Client: The target is the chorismate mutase domain-containing protein from Fructilactobacillus lindneri.
Target sequence: MSELNAWRTQIDEIDEQLLTLLHQRFKIAQEIARYKQHHQLPILNQGREMEVLQHVNLATTDASEQEHLSSIYQKIMAETRQSETDKGE
Starting nanobody: QVQLQESGGGLVQAGGSLRLSCAASGTTDGILLMGWYRQAPGKEREFVAAIISSGYSGYADSVKGRFTISRDNAKNTVYLQMNSLKPEDTAVYYCAVQRINGETGKISRYWGQGTQVTVSS

The predicted pose of the binder on its target:
């Protein structure tokens, strides 16, 4: 019982940090999108998103974790794109 | 959809060298990572080395300084140069590729058939 509570507390602390970092990430992504729009910069399609996913895969050595983290980052980036679309409408 | 063709395994004396190759063919756009894992008898498959298209790479502690991973992006081929081989390096070596389908977003992992590396003392 106490071990489970301790682990849940640790997850809660990690989740607070994760939410803070995700908020910061969304904020910066919005600034980049505004900058590119105002400066009419081309978006080169080697794909920044491909680079992000490649580094995600290099961040861990476990094949299963690589797959799960890749799926998570795909969702983070998809929601980021959707957030920019919603705001621009 | 990705086919992996491995080569370069074999029998070698301790202190010797081998170079493994793995060529990816088929649907090769969207490759996220190319790398090598190994499995010794009675042990779990373990990470050896991986590389991304920019050349950034990572290694298991047990092989750092002895193994070098490299990649030819034009040929979608990954190489593992294995130097100063030890009996502990004896294992089946598996090539691995992780790929994203750009249209569906599906992420898939592909494995080679494995190539035996045997290091005799």
């Amino acid at each position: 019982m106490s071990e489970l509570n301790a682990w849940r507390t640790q997850i809660d602390e990690i989740d607070e940090q994760l939410l803070t970092l995700l908020h910061q990430r969304f904020k910066i992504a919005q600034e980049i999108a505004r900058y590119k729009q105002h400066h009419q910069l081309p978006i080169l399609n080697q794909g920044r998103e491909m680079e992000v996913l490649q580094h995600v895969n290099l961040a861990t050595t476990d094949a299963s974790e690589q797959e799960h983290l890749s799926s998570i980052y795909q969702k983070i980036m998809a929601e980021t794109r959707q957030s920019e679309t919603d705001k621009g409408e | 959809q990705v086919q992996l063709q491995e080569s370069g395994g074999g029998l070698v004396q301790a202190g010797g060298s081998l170079r493994l190759s793995c060529a990816a063919s088929g649907t090769t756009d969207g490759i996220l990572l190319m790398g090598w894992y190994r499995q010794a008898p009675g042990k779990e498959r373990e990470f050896v080395a991986a590389i991304i298209s920019s050349g950034y790479s990572g290694y298991a502690d047990s092989v750092k300084g002895r193994f070098t991973i490299s990649r030819d992006n034009a040929k979608n081929t990954v190489y593992l140069q294995m130097n100063s081989l030890k009996p502990e390096d004896t294992a089946v070596y598996y090539c691995a590729v992780q790929r994203i389908n750009g249209e569906t977003g599906k992420i898939s992992r592909y494995w080679g058939q494995g190539t035996q590396v045997t290091v005799s003392s």
Every structure and every verdict on binding discussed here is computed; no laboratory affinity measurement backs any of them.

Client: If you have time, could you check for me whether G30L in CDR1 plus K106R in CDR3 gives the target a stronger partner than the starting design?

Consultant: No, a much weaker one is predicted, so the start remains the best design so far. G30 only grazes the target's M50, and K106 has no steady contact. With L30 and R106 in place, the model finds no dependable pose. The contacts don't explain so large a drop.

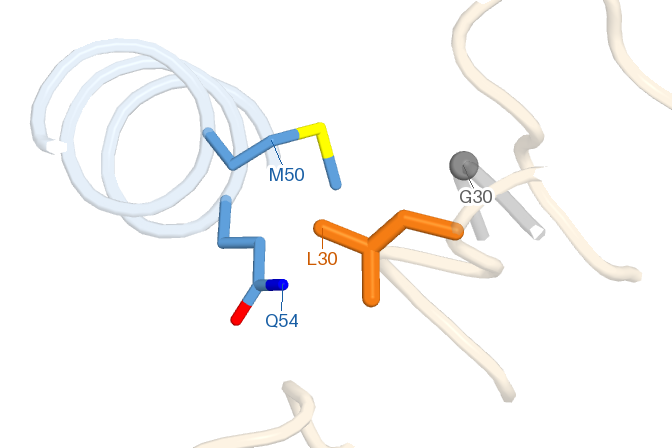
G30L laid onto the earlier design's pose, with the old side chain in gray, the new one in orange and the target's M50 and Q54 in blue. These views use one predicted model apiece and draw its polar contacts as dashes; the text goes by what most predictions agree on, which may be fewer bonds.

Client: Does L32I in CDR1 plus Y56F in CDR2 do anything to binding at all?

Consultant: Yes, it is predicted to weaken it, so the start stays in place. L32 sits against the target's M50 and L53, and Y56 against its H55. The mutant's pose is too uncertain to read new contacts from. Isoleucine is as greasy as leucine but differently shaped, so a poorer fit at 32 is one possible reason.

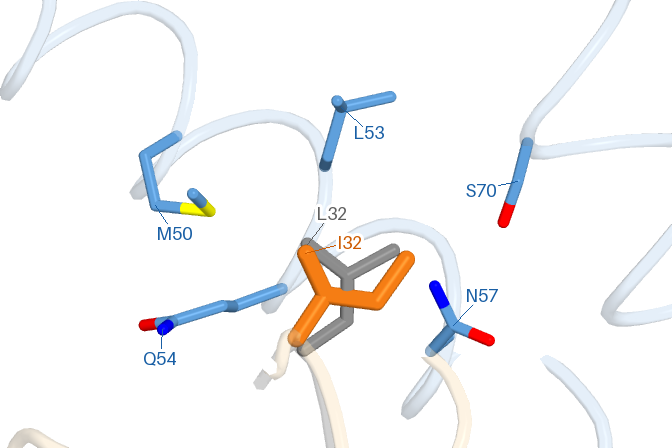
L32I beside the target's M50, L53, Q54, N57 and S70.

Client: Tell me whether the mutant with L32M in CDR1, I51W and S54H in CDR2, and I100Y in CDR3 gains or loses affinity for the target.

Consultant: It loses affinity, by a wide margin in the prediction, and is not kept. In the start, L32 touches M50 and L53, I100 rests on Q74, and I51 and S54 make only slight contact with L58 and Q54. No reliable placement emerges for the mutant. The bulk of W51 may be hard to fit, but four substitutions came together and none can be singled out.

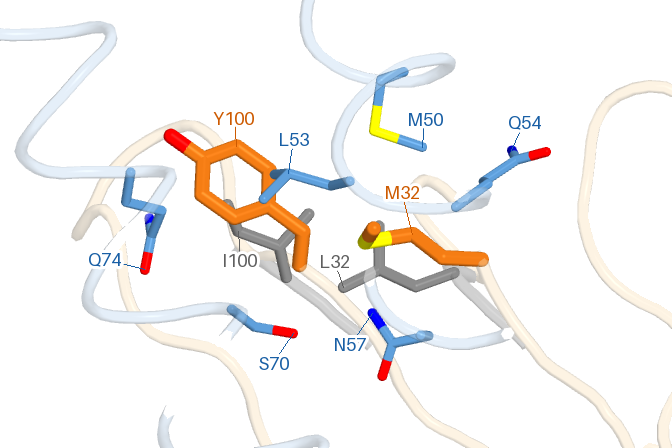
L32M and I100Y laid onto the earlier design's pose, near the target's M50, L53, Q54, N57, S70 and Q74.

Client: Does the set I51L and S57W in CDR2, with I100Q and G105S in CDR3, render the binder less effective at binding the target?

Consultant: Yes, far less effective, by prediction, and the start is still the best. I51 and S57 both lightly touch L58, I100 rests on Q74, and the backbone of G105 hydrogen-bonds Q74. None of this can be traced with confidence in the mutant. Perhaps Q100, being polar, gives up useful greasy surface, though the set doesn't isolate it.

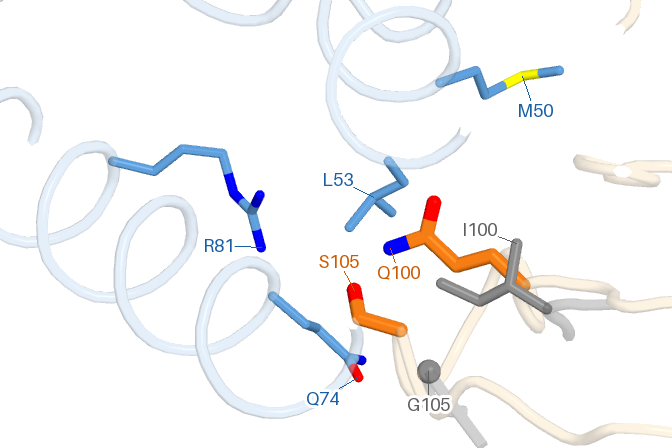
I100Q and G105S near the target's M50, L53, Q74 and R81.

Client: Would L32I in CDR1 together with I100L, I107Y and R109Y in CDR3 be a step backward for this binder?

Consultant: Yes, predicted binding worsens greatly, and nothing is carried forward. L32 covers M50 and L53, I100 meets Q74, I107 lies on S70 and Q74, and R109 touches A63 while hydrogen-bonding Q66. The mutant has no trustworthy pose. Y109 lacks arginine's charge and reach, which may contribute to the loss.

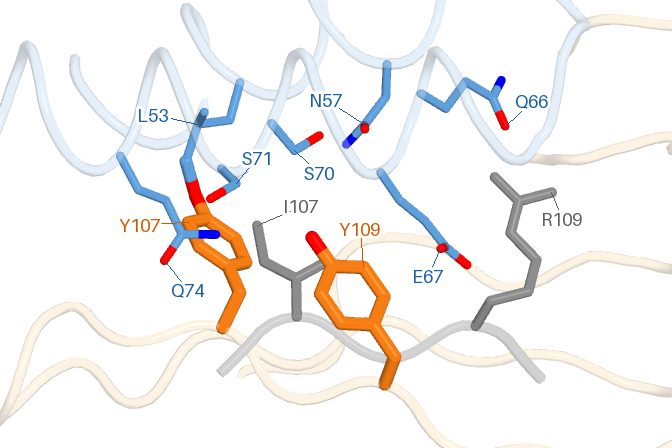
I107Y and R109Y near the target's L53, N57, Q66, E67, S70, S71 and Q74.

Client: Would you please tell me where the mutant with G58R in CDR2 and I100F, G105K and K106R in CDR3 stands relative to the best design so far in terms of binding the target?

Consultant: Ahead of it, by prediction, so all four substitutions are carried forward. G58 only grazed L58; R58 lies against it, and its side chain hydrogen-bonds the backbone of A59. F100 keeps I100's contact with Q74 and adds M50 and L53. K105 retains the backbone hydrogen bond to Q74, while R106 forms a salt bridge with E67 where K106 had no steady contact. L32 also reaches Q54. Against that, Y37 loses hydrogen bonds to Q66 and the backbone of T61, and I107 leaves Q74. The larger side chains probably offer more contact surface, but the gain belongs to the set.

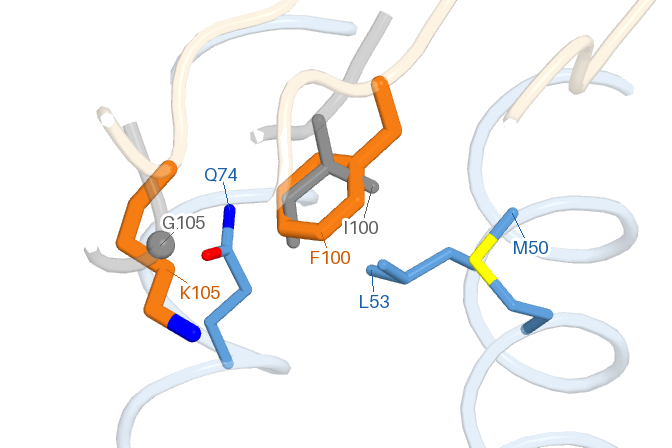
I100F and G105K near the target's M50, L53 and Q74.

Client: Could you also check whether T28I plus G30L, both in CDR1, gives the target a stronger partner than this new best?

Consultant: Yes, a stronger partner is predicted, and both substitutions are kept. Residue 28 has no steady target contact before or after. L30 rests on M50, which G30 merely grazed, plausibly because leucine supplies a greasy side chain that glycine lacks. I107 gains contact with Q66 and E67, plus a backbone hydrogen bond to E67. G30L also appeared in the first mutant, which fared badly from a different background; the contacts don't say why.

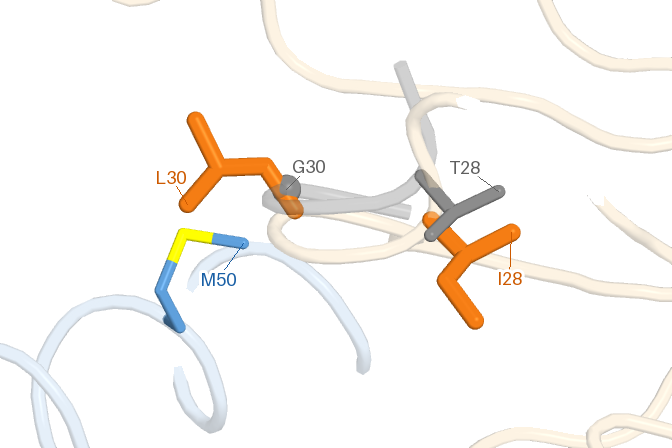
G30L and T28I near the target's M50.

Client: Does the combination of I51E, I52L and S54Q in CDR2 with R106T in CDR3 do anything to binding at all?

Consultant: Yes, it is predicted to weaken it severely, so the best design so far is unchanged. I52 covers Q54, H55 and L58, I51 lightly touches L58, S54 grazes H55, and R106 pairs with E67. The mutant yields no pose worth interpreting. E51 would bring a negative charge close to greasy L58, a likely but unproven contributor.

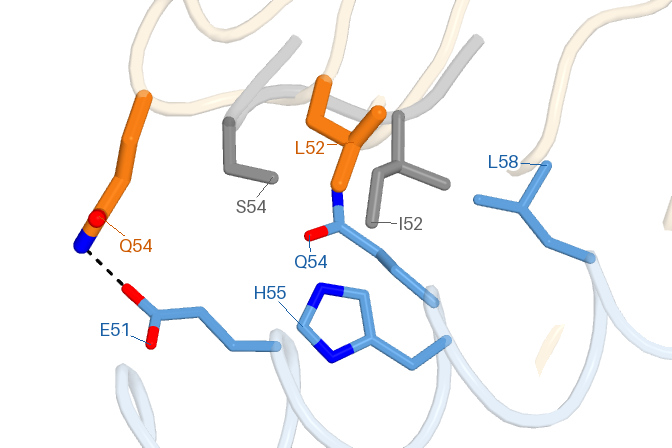
I52L and S54Q near the target's E51, Q54, H55 and L58.

Client: Tell me whether the Y56F plus R106K mutant, changed in CDR2 and CDR3, gains or loses affinity for the target.

Consultant: Neither; predicted affinity is essentially unchanged, and the best design so far stands. F56 rests on H55 just as Y56 did. K106 touches E67 without the salt bridge that R106 made. Phenylalanine keeps the aromatic ring and lysine keeps the positive charge, which probably explains the tolerance.

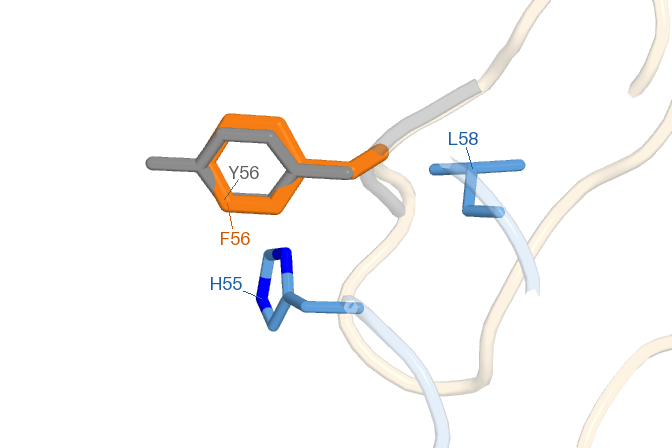
Y56F near the target's H55 and L58.

Client: Does I52T in CDR2, with R106T, I107V and R109W in CDR3, render the binder less effective at binding the target?

Consultant: Yes, far less effective in the prediction, and it is dropped. I52 covers Q54, H55 and L58; R106 pairs with E67; I107 touches Q66 and E67 and hydrogen-bonds E67 through its backbone. R109 touches A63, and its side chain hydrogen-bonds both Q66 and the backbone of A63. The mutant's contacts can't be placed reliably. Removing two positive charges near E67 may hurt, though the four changes aren't separated.

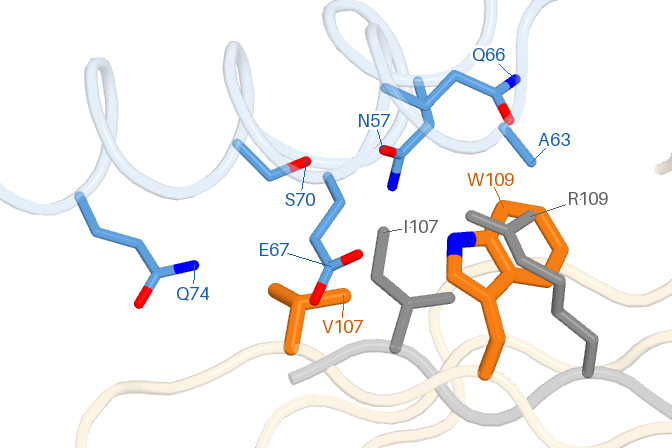
I107V and R109W near the target's N57, A63, Q66, E67, S70 and Q74.

Client: Would L32F plus L33K, side by side in CDR1, be a step backward for this binder?

Consultant: Yes, predicted binding worsens sharply, and neither is kept. L32 sits on M50 and L53, and L33 on L58. The model can't settle the mutant on the target. K33 would set a charge against greasy L58, a reasonable suspect, but F32 changes at the same time.

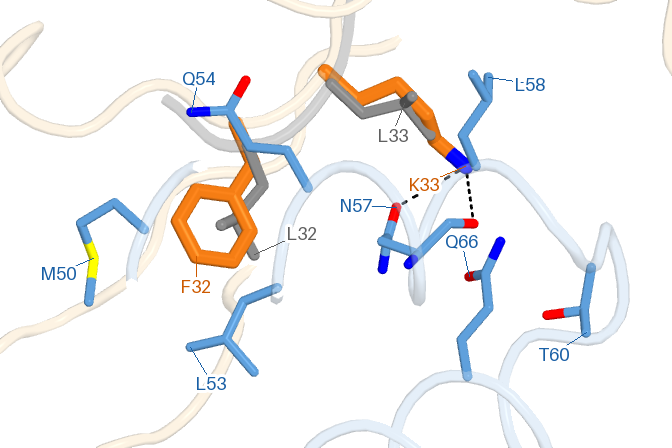
L32F and L33K near the target's M50, L53, Q54, N57, L58, T60 and Q66.

Client: Where does the mutant with L30I in CDR1 and I107Y in CDR3 stand relative to the best design so far in terms of binding the target?

Consultant: Behind it, by prediction, so the best is unchanged. I30 still rests on M50. Y107 moves its contacts to S70 and Q74, hydrogen-bonding Q74 and the backbone of S70, but gives up Q66, E67 and the backbone hydrogen bond to E67. L32 and L33 gain N57, and Y37 regains its bond to the backbone of T61. Meanwhile I31 loses its backbone bond to Q54, L32 loses L53, and Q98 loses its bond to Q66. Tyrosine's larger size may force this rearrangement.

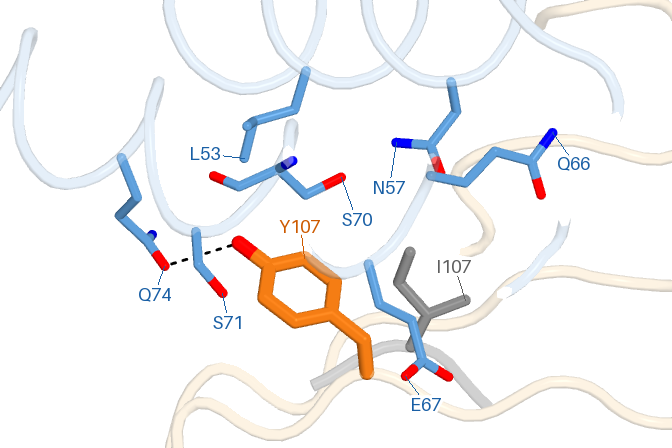
I107Y near the target's L53, N57, Q66, E67, S70, S71 and Q74.

Client: If you have time, could you check whether L32D in CDR1, I52T and R58M in CDR2, and I107A in CDR3 together give the target a stronger partner?

Consultant: No, a much weaker one is predicted, and it is set aside. L32 covers M50 and L53; I52 covers Q54, H55 and L58; R58 holds L58 and the backbone of A59; I107 holds Q66 and E67. No confident arrangement survives to compare. D32 would place a charge beside greasy M50 and L53, which probably counts against it.

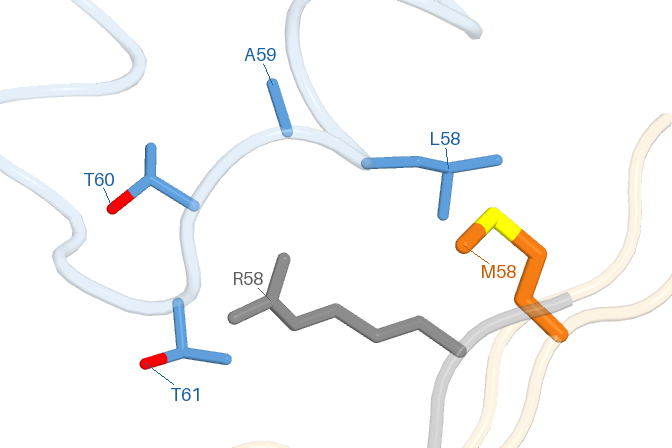
R58M near the target's L58, A59, T60 and T61.

Client: Does S53N plus Y56R, both in CDR2, do anything to binding at all?

Consultant: Not really; it's predicted to be neutral, and the best design so far stays. S53 hydrogen-bonds Q54, whereas N53 only rests against it. R56 still lies on H55, as Y56 did. Both replacements are polar and large enough to keep touching the same neighbors, which may be why little changes.

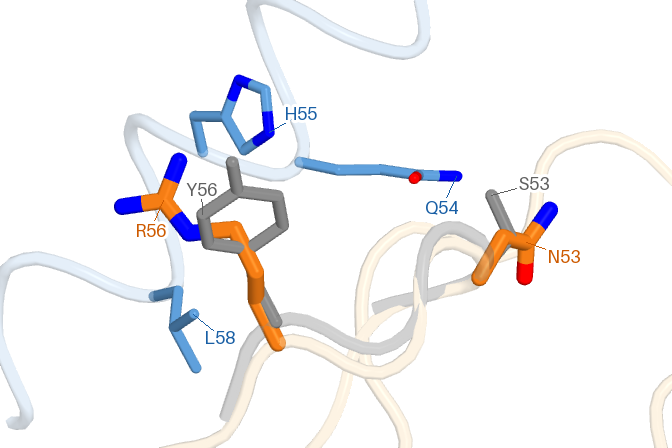
Y56R and S53N near the target's Q54, H55 and L58.

Client: Tell me whether the mutant with L33S in CDR1 and S57V in CDR2 gains or loses affinity for the target.

Consultant: It gains affinity, by prediction, and becomes the best design so far. L33 rested on L58; S33 instead hydrogen-bonds N57, and L32 now touches N57 too. V57 grazes L58 much as S57 did. A small polar side chain seems to suit polar N57, although the pair was changed together.

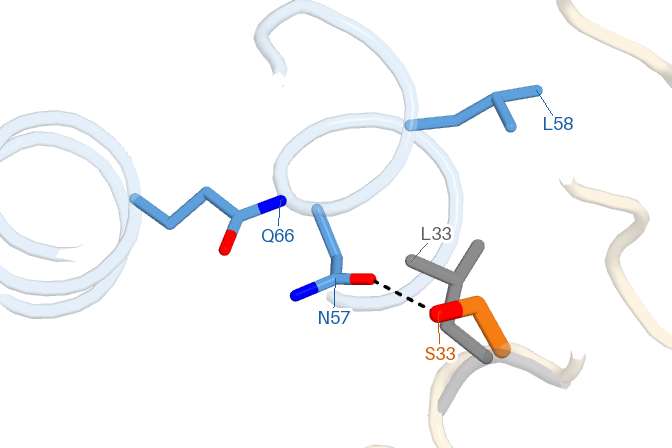
L33S near the target's N57, L58 and Q66.

Client: Does the CDR3 set Q98R, F100L, R106K and R109W render the binder less effective at binding the target?

Consultant: Yes, far less effective, by prediction, and none is kept. Q98 hydrogen-bonds N57 and Q66; R98 only rests on Q66. L100 just skims M50, L53 and Q74, which F100 covers firmly. K106 loses R106's contact with E67. W109 keeps A63 but drops the hydrogen bonds to Q66 and the A63 backbone, and the salt bridge with E67. I107 also loses Q66 and its backbone bond to E67, while R58 gains a bond to the backbone of L58. Uncharged tryptophan can't replace arginine's salt bridge, a likely part of the loss.

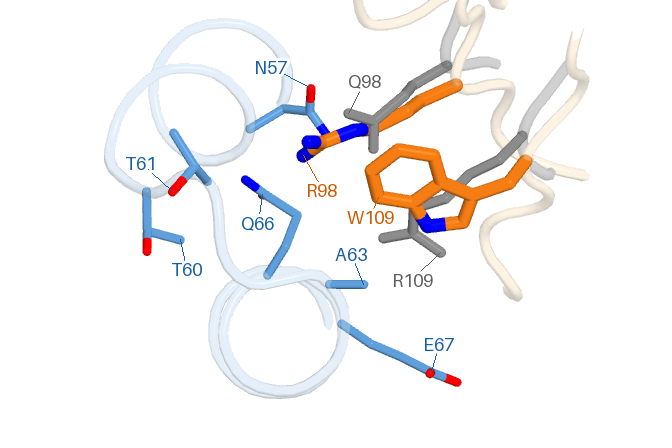
R109W and Q98R near the target's N57, T60, T61, A63, Q66 and E67.

Client: Would I52A plus Y56A in CDR2 be a step backward for this binder?

Consultant: Yes, predicted binding worsens greatly, and the best is unchanged. A52 keeps Q54 and L58 but loses H55, and A56 only skims H55 and L58, where Y56 sat squarely on H55. R58 shifts from L58's side chain to its backbone and touches T61. Alanine's small size probably leaves too little contact surface.

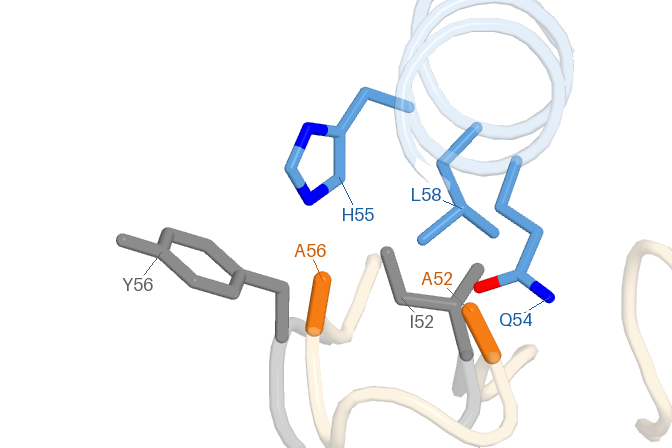
I52A and Y56A near the target's Q54, H55 and L58.

Client: And where does the mutant with L30P in CDR1, S53G in CDR2, and Q98R and F100P in CDR3 stand relative to the best design so far?

Consultant: Far behind it, by prediction, so nothing is carried forward. L30 rests on M50, S53 hydrogen-bonds Q54, Q98 hydrogen-bonds N57 and Q66, and F100 covers M50, L53 and Q74. The mutant has no dependable pose. P100 lacks the aromatic ring, one plausible factor among four.

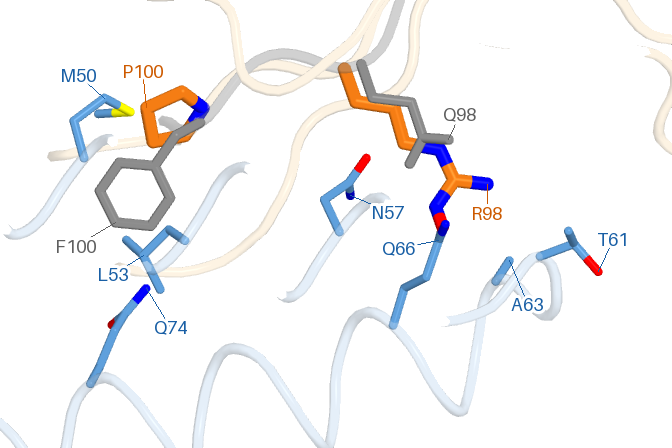
Q98R and F100P near the target's M50, L53, N57, T61, A63, Q66 and Q74.

Client: Which design is the overall best?

Consultant: The one completed by L33S plus S57V. It carries T28I, G30L, L33S, S57V, G58R, I100F, G105K and K106R, and is predicted to bind far better than the start, with moderate confidence in its interface.
Final design: QVQLQESGGGLVQAGGSLRLSCAASGTIDLILSMGWYRQAPGKEREFVAAIISSGYVRYADSVKGRFTISRDNAKNTVYLQMNSLKPEDTAVYYCAVQRFNGETKRISRYWGQGTQVTVSS

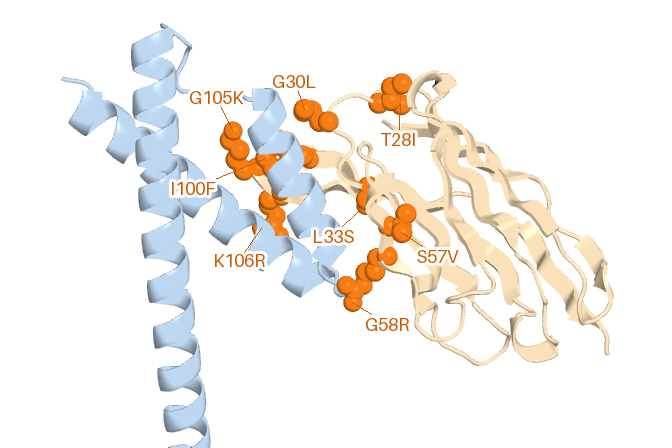
The whole final complex, with the target in pale blue, the binder in pale orange and the side chains that differ from the start as orange spheres.

Client: So what does this target want from a binder?

Consultant: The predictions favor a greasy patch flanked by polar and positive groups. L30, L32 and F100 cover M50 and L53. Every replacement tried at 32 sits in a losing mutant, though never alone, so leucine is the safer choice. I52 covers Q54, H55 and L58, and position 56 needs enough bulk to rest on H55: phenylalanine and arginine each appear in a neutral mutant, while alanine appears in a losing one.

Around that patch, S33 and Q98 suit N57, and R58 serves L58 and A59. Near E67, the predictions favor positive charge: R109 also holds A63 and Q66, and both tyrosine and tryptophan there accompany large losses. At 106, lysine can stand in for arginine in one neutral mutant. I107 is best left alone, since tyrosine, valine and alanine all appear in losing sets. What to avoid is a charge at 32 or 33, proline at 30 or 100, and bulky tryptophan at 51, 57 or 109. Most of these warnings come from combined changes, so they are leanings rather than rules.